Student: The site on this target, a DUF7221 domain-containing protein from Burkholderiales, has a lone tryptophan among leucines and glutamates. The target sequence is: MDKPGMPVRQVNAVLDDEMVMRVGVPHKGGKLAFHAFEQGYPVMVSANAFWDLKSQEFKFPEYTDLTELDFALDSAGYTAMKLWQSKGKQAGMAGIFPWTYAQYLEMANLSGCSWYSQPDLCCEPEISASQSEIDYRINATATLLEGCLRIVYDWQNELAKTSSPSVVASLVRPPVPVLQGWSASDYMRSLDLLMQVWQRWEPWLAAPALIGVGSVCRRSLNHPTHGLHAILAALEGQLPSGSKVHMFGVKGACLSELKMLDWVGSCDSMAYDFGARVKAHRTGVSNTLAHRSKEMTRWMSAAAQRLKPAAGDQYRLGLFA

The starting design, a 63-residue minibinder, is: MIEYSEYDILYNIKDNDNYSKKKRIKKLRILLFALFIRSRNGDDDDDDDISEFAEEELEDLLE

Here is the predicted structure of the unmutated complex.
Amino acid sequence: MDKPGMPVRQVNAVLDDEMVMRVGVPHKGGKLAFHAFEQGYPVMVSANAFWDLKSQEFKFPEYTDLTELDFALDSAGYTAMKLWQSKGKQAGMAGIFPWTYAQYLEMANLSGCSWYSQPDLCCEPEISASQSEIDYRINATATLLEGCLRIVYDWQNELAKTSSPSVVASLVRPPVPVLQGWSASDYMRSLDLLMQVWQRWEPWLAAPALIGVGSVCRRSLNHPTHGLHAILAALEGQLPSGSKVHMFGVKGACLSELKMLDWVGSCDSMAYDFGARVKAHRTGVSNTLAHRSKEMTRWMSAAAQRLKPAAGDQYRLGLFA
Amino acid sequence: MIEYSEYDILYNIKDNDNYSKKKRIKKLRILLFALFIRSRNGDDDDDDDISEFAEEELEDLLE
Repeated sequence: MDKPGMPVRQVNAVLDDEMVMRVGVPHKGGKLAFHAFEQGYPVMVSANAFWDLKSQEFKFPEYTDLTELDFALDSAGYTAMKLWQSKGKQAGMAGIFPWTYAQYLEMANLSGCSWYSQPDLCCEPEISASQSEIDYRINATATLLEGCLRIVYDWQNELAKTSSPSVVASLVRPPVPVLQGWSASDYMRSLDLLMQVWQRWEPWLAAPALIGVGSVCRRSLNHPTHGLHAILAALEGQLPSGSKVHMFGVKGACLSELKMLDWVGSCDSMAYDFGARVKAHRTGVSNTLAHRSKEMTRWMSAAAQRLKPAAGDQYRLGLFA
Repeated sequence: MIEYSEYDILYNIKDNDNYSKKKRIKKLRILLFALFIRSRNGDDDDDDDISEFAEEELEDLLE
């Protein structure tokens, strides 16, 4: 056994060579998670799936299909903001989340996720009345990142009294910082603030391997200041060397474009499950687990086709697909 | 009693021929972090031997 000690150059994720498409699963270890397991899909799960309102604690089942999966954890920022708007101030982080820093970080590390996102405050127009609110949320998101990093550092320092650096690094990892905003210039300001926070923790931290891009799923593609294209154009070439992004909540239509960007490392979507509900309603059938599972497989097969590299020296003949 | 459950978990991780290296690492991480949280809460009398054994196994796998 190696000597105890603090690790340095900590990274927040280990990335695959190719872009990863994660299917969103609305229930912790539910029957959809089992279908994803059978198909070999990587998944995305939201933290609110584990929150028990009665006990005011996270409950992570001891024997869940999630421990068998490659999954990433989303901080549930949008869901928390919706709750805050309807019910007012919450007991946890920033008065918006129901849970504290420690509660979230404990759950994230006990879950066995591949990576987890920082708590972030969403900036969609449906929940943001003004640029002043957006500016506040961008700043508060940077403060939430710092709060997480302080606890991760403290826990690693405690572990380092008795554990080697490689074990310490394996047990507790820093979060994925998440860019927030609405306009492309908002996202650039968010990147600047989050990297200023992150850089204060060097050399304990390396540059982040993965950076999340929040508030993507409800935007137009082509708006010149807040369309997806405008945000991608603004970010291109601006990330720290070696960093890639995770795009939260993508539409299938954008995958052909995203695959062309070597700095996009992963995406997630629950679009299959929304589509399953709509199709069941439209056709007058029950939205059963079997129907939802079939739609998951259909959507992921279509996504895989959109994400294949262009055939190098051969036309891949999408005409036959 | 609790001691038996945790040893059962550890031995299943080691002895389950169907587990890949990545899966063994993941399960050892979960076990060791859970023991860390219990130790911070002051419940650590029975944990030292299993923590050391699990940590050695994890370190070997991380090589």

How do they meet?

Tutor: That tryptophan is target W155. Binder helix 2 lays F33 and F36 against it and reaches the target's loop around G112, while helix 3 lies by target S163 to V167. All structures and binding changes here are computed predictions, not measurements.

Student: Do the binder swaps K26W, R29N and E55V improve affinity?

Tutor: No, predicted affinity drops sharply, and no reliable pose emerges. In the starting design, K26 hydrogen-bonds to the backbone of target L66, T67 and L69, R29 to that of S170, and E55 to target S163. Bulky tryptophan, short asparagine and nonpolar valine probably cannot reproduce those bonds.

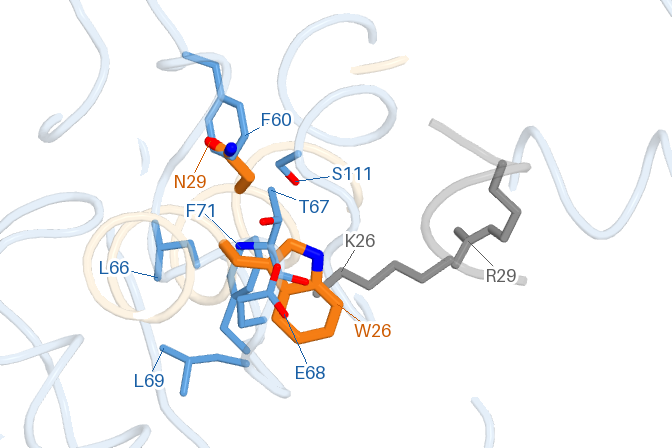
K26W and R29N laid onto the earlier pose near target L66 to L69, with old side chains gray, new ones orange and target residues blue. Dashes in these pictures mark polar contacts in a single prediction; only those that persist from model to model count as bonds in the text.

Student: Is R29Y with E55D and E59Y a neutral change?

Tutor: No, it is predicted to be very detrimental, again leaving the pose uncertain. Besides changing R29 and E55, it removes the glutamate that bonds to target S164. Rigid tyrosine rings may fit poorly where flexible polar chains reach, but no swap is isolated.

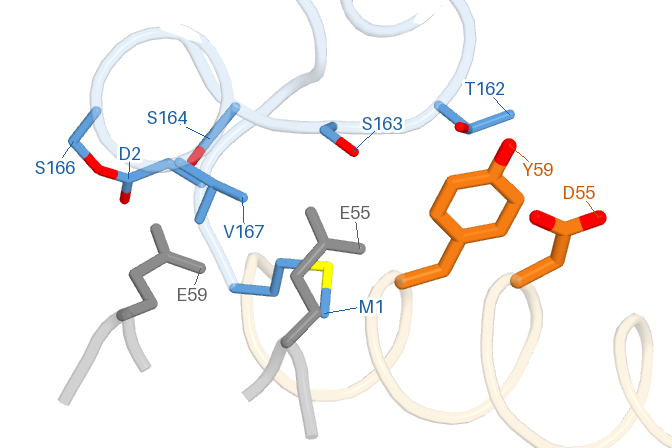
E59Y and E55D laid onto the earlier pose near target M1, S163 and S164.

Student: What happens with K27L and D47L?

Tutor: Predicted affinity holds steady. Binder K27 loses its salt bridge to target E68, and position 47 makes no lasting contact either way. That bridge looks dispensable, perhaps because K23 also pairs with E68. The starting design remains the running best.

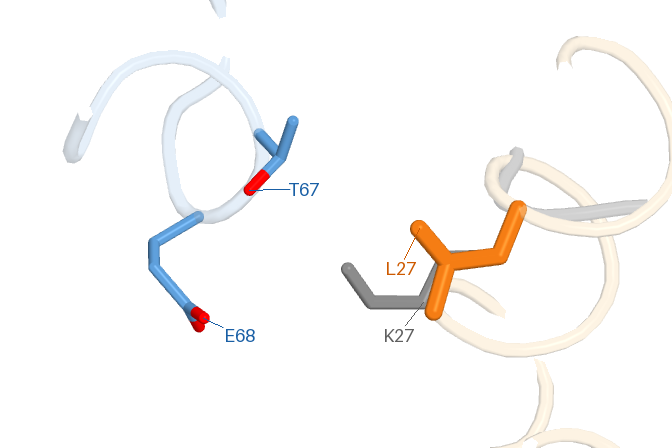
K27L beside target T67 and E68.

Student: Do Y4K and E55K improve binding?

Tutor: Yes, predicted affinity improves, and this becomes the running best. Binder E55 lies against target M1 and V167 and bonds to S163. K55 keeps a bond to S163 and adds bonds to target T162, including its backbone. Lysine can donate to a carbonyl, which glutamate cannot. That is the likelier cause, as position 4 stays off the target, though both swaps carry forward.

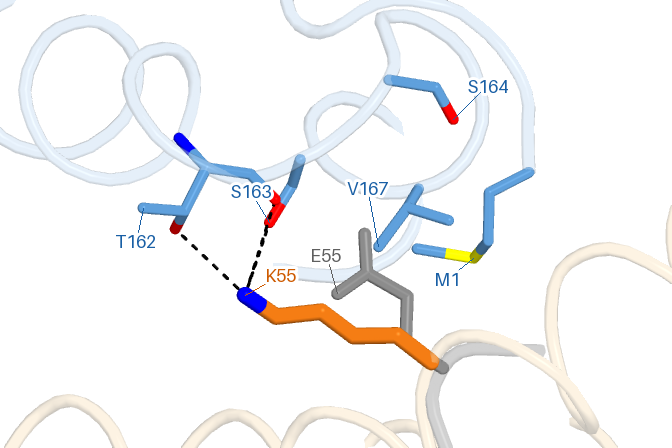
E55K beside target T162, S163 and V167.

Student: Are K4Q, A34S, E56P and E59I neutral together?

Tutor: No, the predicted loss is large, with no dependable pose. Proline at 56, where glutamate rests on target M1, may break helix 3. Isoleucine at 59 cannot keep the hydrogen bonds to target S164 and the D2 backbone.

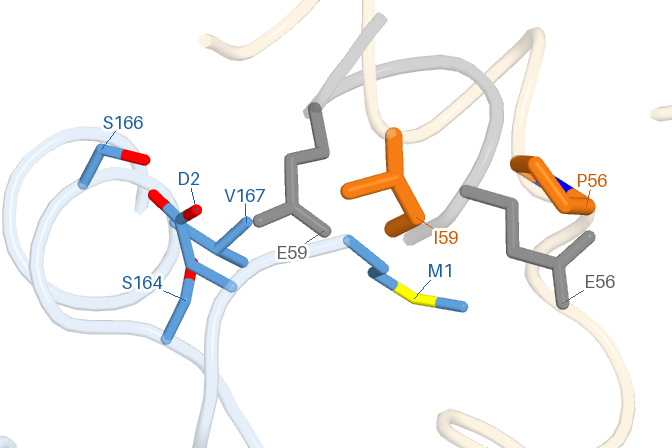
E59I and E56P near target M1, D2 and S164.

Student: How does affinity respond to I2V, E52I, L58F and E59R?

Tutor: Predicted affinity falls. Binder F58 fits more closely against target V167, S170 and L171, but R59 loses glutamate's hydrogen bonds, and K55 loses its bond to the T162 backbone. Positions 2 and 52 make no lasting contact. Relieving the like-charge pairing with target D2 is apparently not enough here.

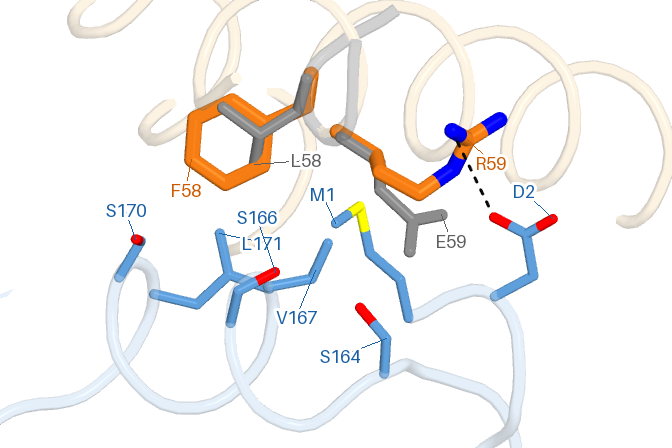
E59R and L58F near target D2, V167 and L171.

Student: Do A34S, L35I and N41H raise affinity?

Tutor: No, predicted affinity is steady. Binder H41 gains a hydrogen bond to target E106, position 34 still just grazes L110, and 35 stays clear. Packing slips elsewhere, on target E158 and M1, perhaps offsetting the bond. The running best stands.

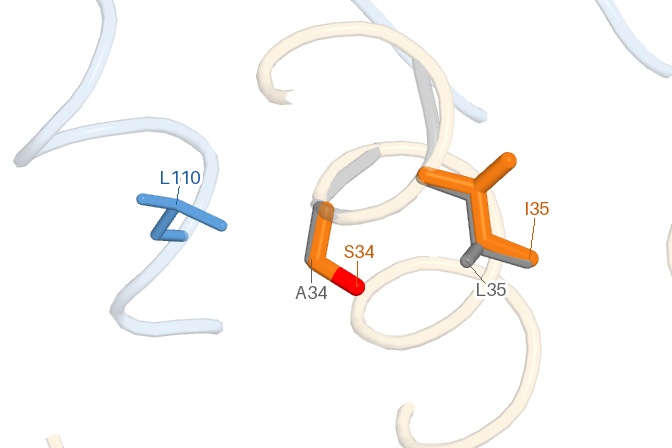
A34S and L35I near target L110.

Student: Is L32W with F33V and F36Q neutral?

Tutor: No, it is strongly detrimental in the prediction, and the pose cannot be trusted. In the running best, L32 covers target L171, F33 nestles among L110, W155 and V172, and F36 lies on W155 and L159. Small valine and polar glutamine probably leave that greasy surface underfilled, while tryptophan may crowd it.

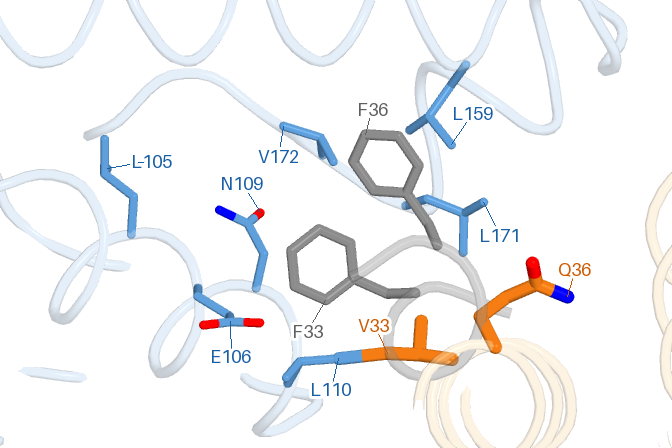
F33V and F36Q near target L110, L159 and V172.

Student: What do K23L, I30S and K55S do?

Tutor: Predicted affinity falls. Binder L23 touches target E68 but cannot form a salt bridge. S30 trades packing on target G112 for a bond to the L110 backbone. S55 loses the bonds to target T162 and S163, plausibly because serine lacks lysine's reach.

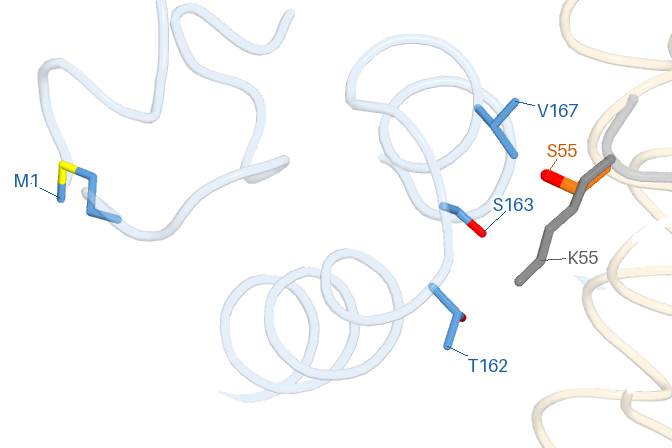
K55S near target T162 and S163.

Student: Do I2T, K4E, K27Q and F36Y improve affinity?

Tutor: No, predicted affinity drops. Binder Y36 keeps phenylalanine's partners, but neighbouring R40 moves its salt bridge from target E158 to E106, possibly disturbed by the added hydroxyl. Q27 gives up a bridge that seemed dispensable earlier. Positions 2 and 4 stay off the target, though the charge reversal could still matter.

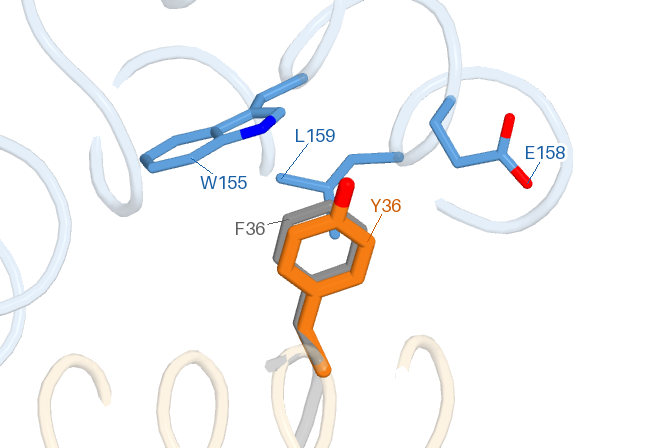
F36Y against target W155, E158 and L159.

Student: Are K23R, K26L, R29K and E56M neutral?

Tutor: No, modelled binding is far weaker, and the binder sits differently. R23 still pairs with target E68, K29 still bonds to the S170 backbone, and M56 still meets M1. But L26 shifts onto target L110 and S111, without lysine's bonds to the backbone of L66, T67, L69 and G112. Losing that anchor may explain the move.

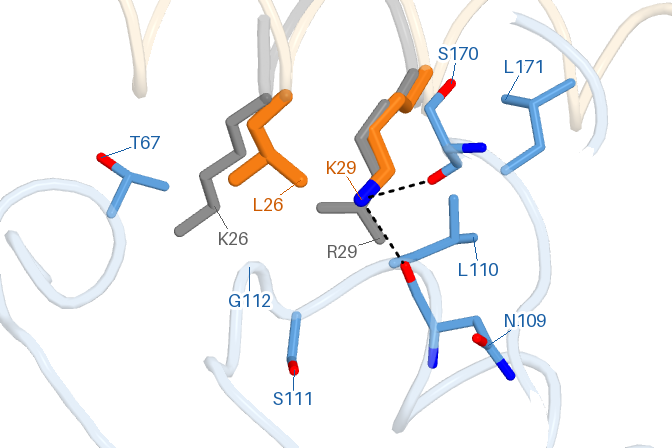
K26L and R29K near target L110, S111 and S170, with the old binder laid onto the new pose.

Student: What is the effect of K23R with F36P?

Tutor: Predicted affinity falls steeply, with no credible pose. Arginine can keep the bridge to target E68, as we just saw, so proline is the likelier cause. It takes the ring off target W155 and probably kinks helix 2.

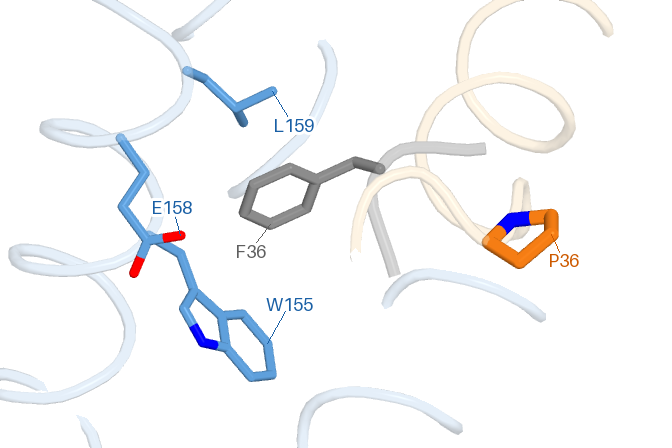
F36P laid onto the earlier pose beside target W155, E158 and L159.

Student: Does K23D with F36I help?

Tutor: No, predicted affinity drops a long way. Binder D23 loses the bridge to target E68, whose charge it now shares. I36 leaves target W155 and only brushes L159 and L171, while F33, I37 and R40 lose some packing. Being hydrophobic may not suffice at 36, though the charge reversal could share the blame.

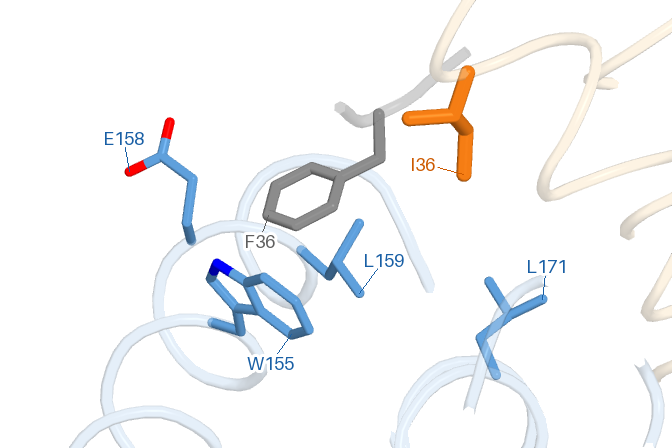
F36I near target W155, L159 and L171.

Student: Are I2L, I30H, E56M and E59N neutral?

Tutor: No, the computed loss is large. Binder H30 leaves target G112 for L110, and the shorter N59 no longer bonds to target S164 or D2. M56 still rests on M1, and position 2 stays clear. I suspect 30 and 59, but cannot separate them.

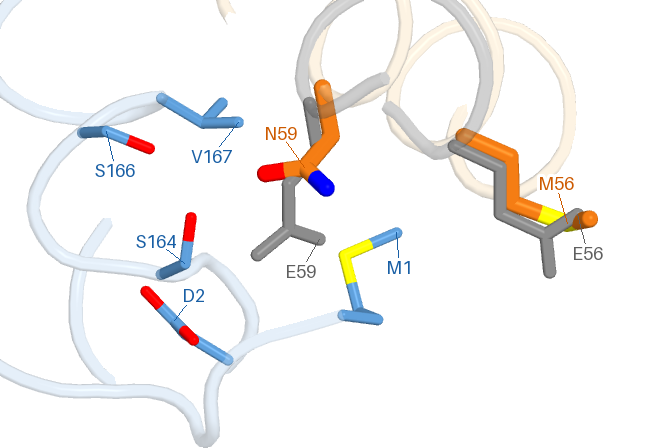
E59N and E56M near target M1, D2 and S164.

Student: How do K22E, D47L and E56K affect binding?

Tutor: Predicted affinity rises, so all three join the running best. The contacts do not explain it: positions 22 and 47 stay off the target, K56 lets go of target M1, and E59 stops packing on D2. Less negative charge near the target's acidic D2 might help, but that is conjecture.

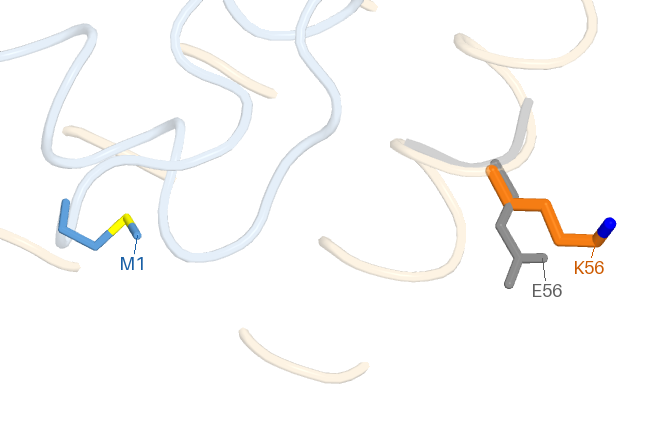
E56K near target M1.

Student: Do I2P, A34S, I37M and E52K improve affinity?

Tutor: Yes, predicted affinity improves, and all four carry forward. Binder I37 touches target E106, whereas the longer, flexible M37 also reaches W155, plausibly extending the hydrophobic patch. S34 still skims target L110, while K52 and the loop residue P2 make no lasting contact. Methionine offers the clearest explanation, but it is never tried alone.

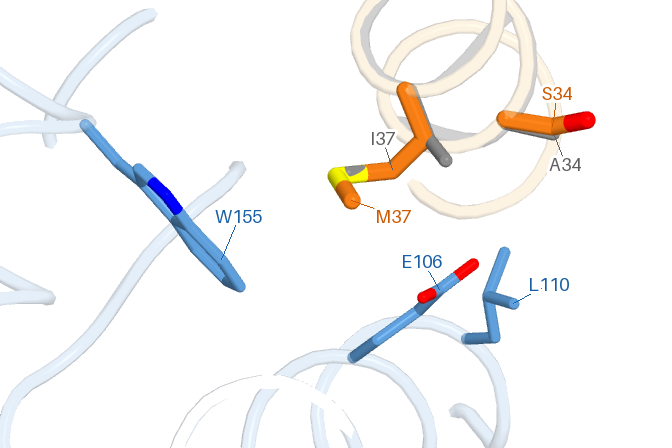
I37M and A34S near target E106, L110 and W155.

Student: Is S5D with I50V neutral?

Tutor: Yes, it is predicted to be about neutral. Neither binder position holds onto the target, before or after. K56 and E59 pick up packing on target M1 and D2 with no clear benefit, so these swaps are not kept.

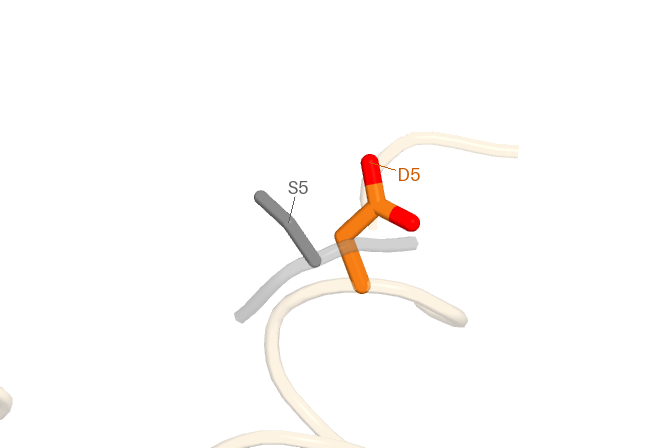
S5D, with no target residue close enough to be drawn.

Student: Which design is best overall?

Tutor: The one carrying I2P, Y4K, K22E, A34S, I37M, D47L, E52K, E55K and E56K. It is predicted to bind far better than the start, with a confidently modelled interface. Its sequence is: MPEKSEYDILYNIKDNDNYSKEKRIKKLRILLFSLFMRSRNGDDDDLDDISKFAKKELEDLLE

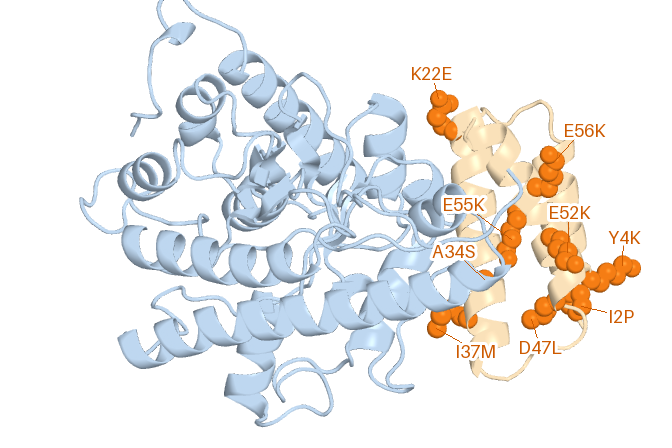
The final complex, target pale blue and binder pale orange, with side chains that differ from the start as orange spheres.

Student: What does this target want from a binder?

Tutor: The predictions favor a hydrophobic face on helix 2, with phenylalanines at 33 and 36 and methionine at 37 around target W155, I30 on target G112 and L32 on L171. Long, positive side chains border it: K23 and R40 pair with target E68 and E158, while K26 and R29 donate hydrogen bonds to the target's backbone.

On helix 3, they favor lysine at 55 for target T162 and S163, and glutamate at 59 for S164, with L58 and L62 against target V167 and S166. Each improving candidate also turns a helix 3 glutamate, at 52, 55 or 56, into lysine.

They disfavor proline within these helices, smaller or more polar replacements for the phenylalanines, hydrophobic residues at 26, and giving up K23 or E59. Because swaps always come in groups, each preference is an inference.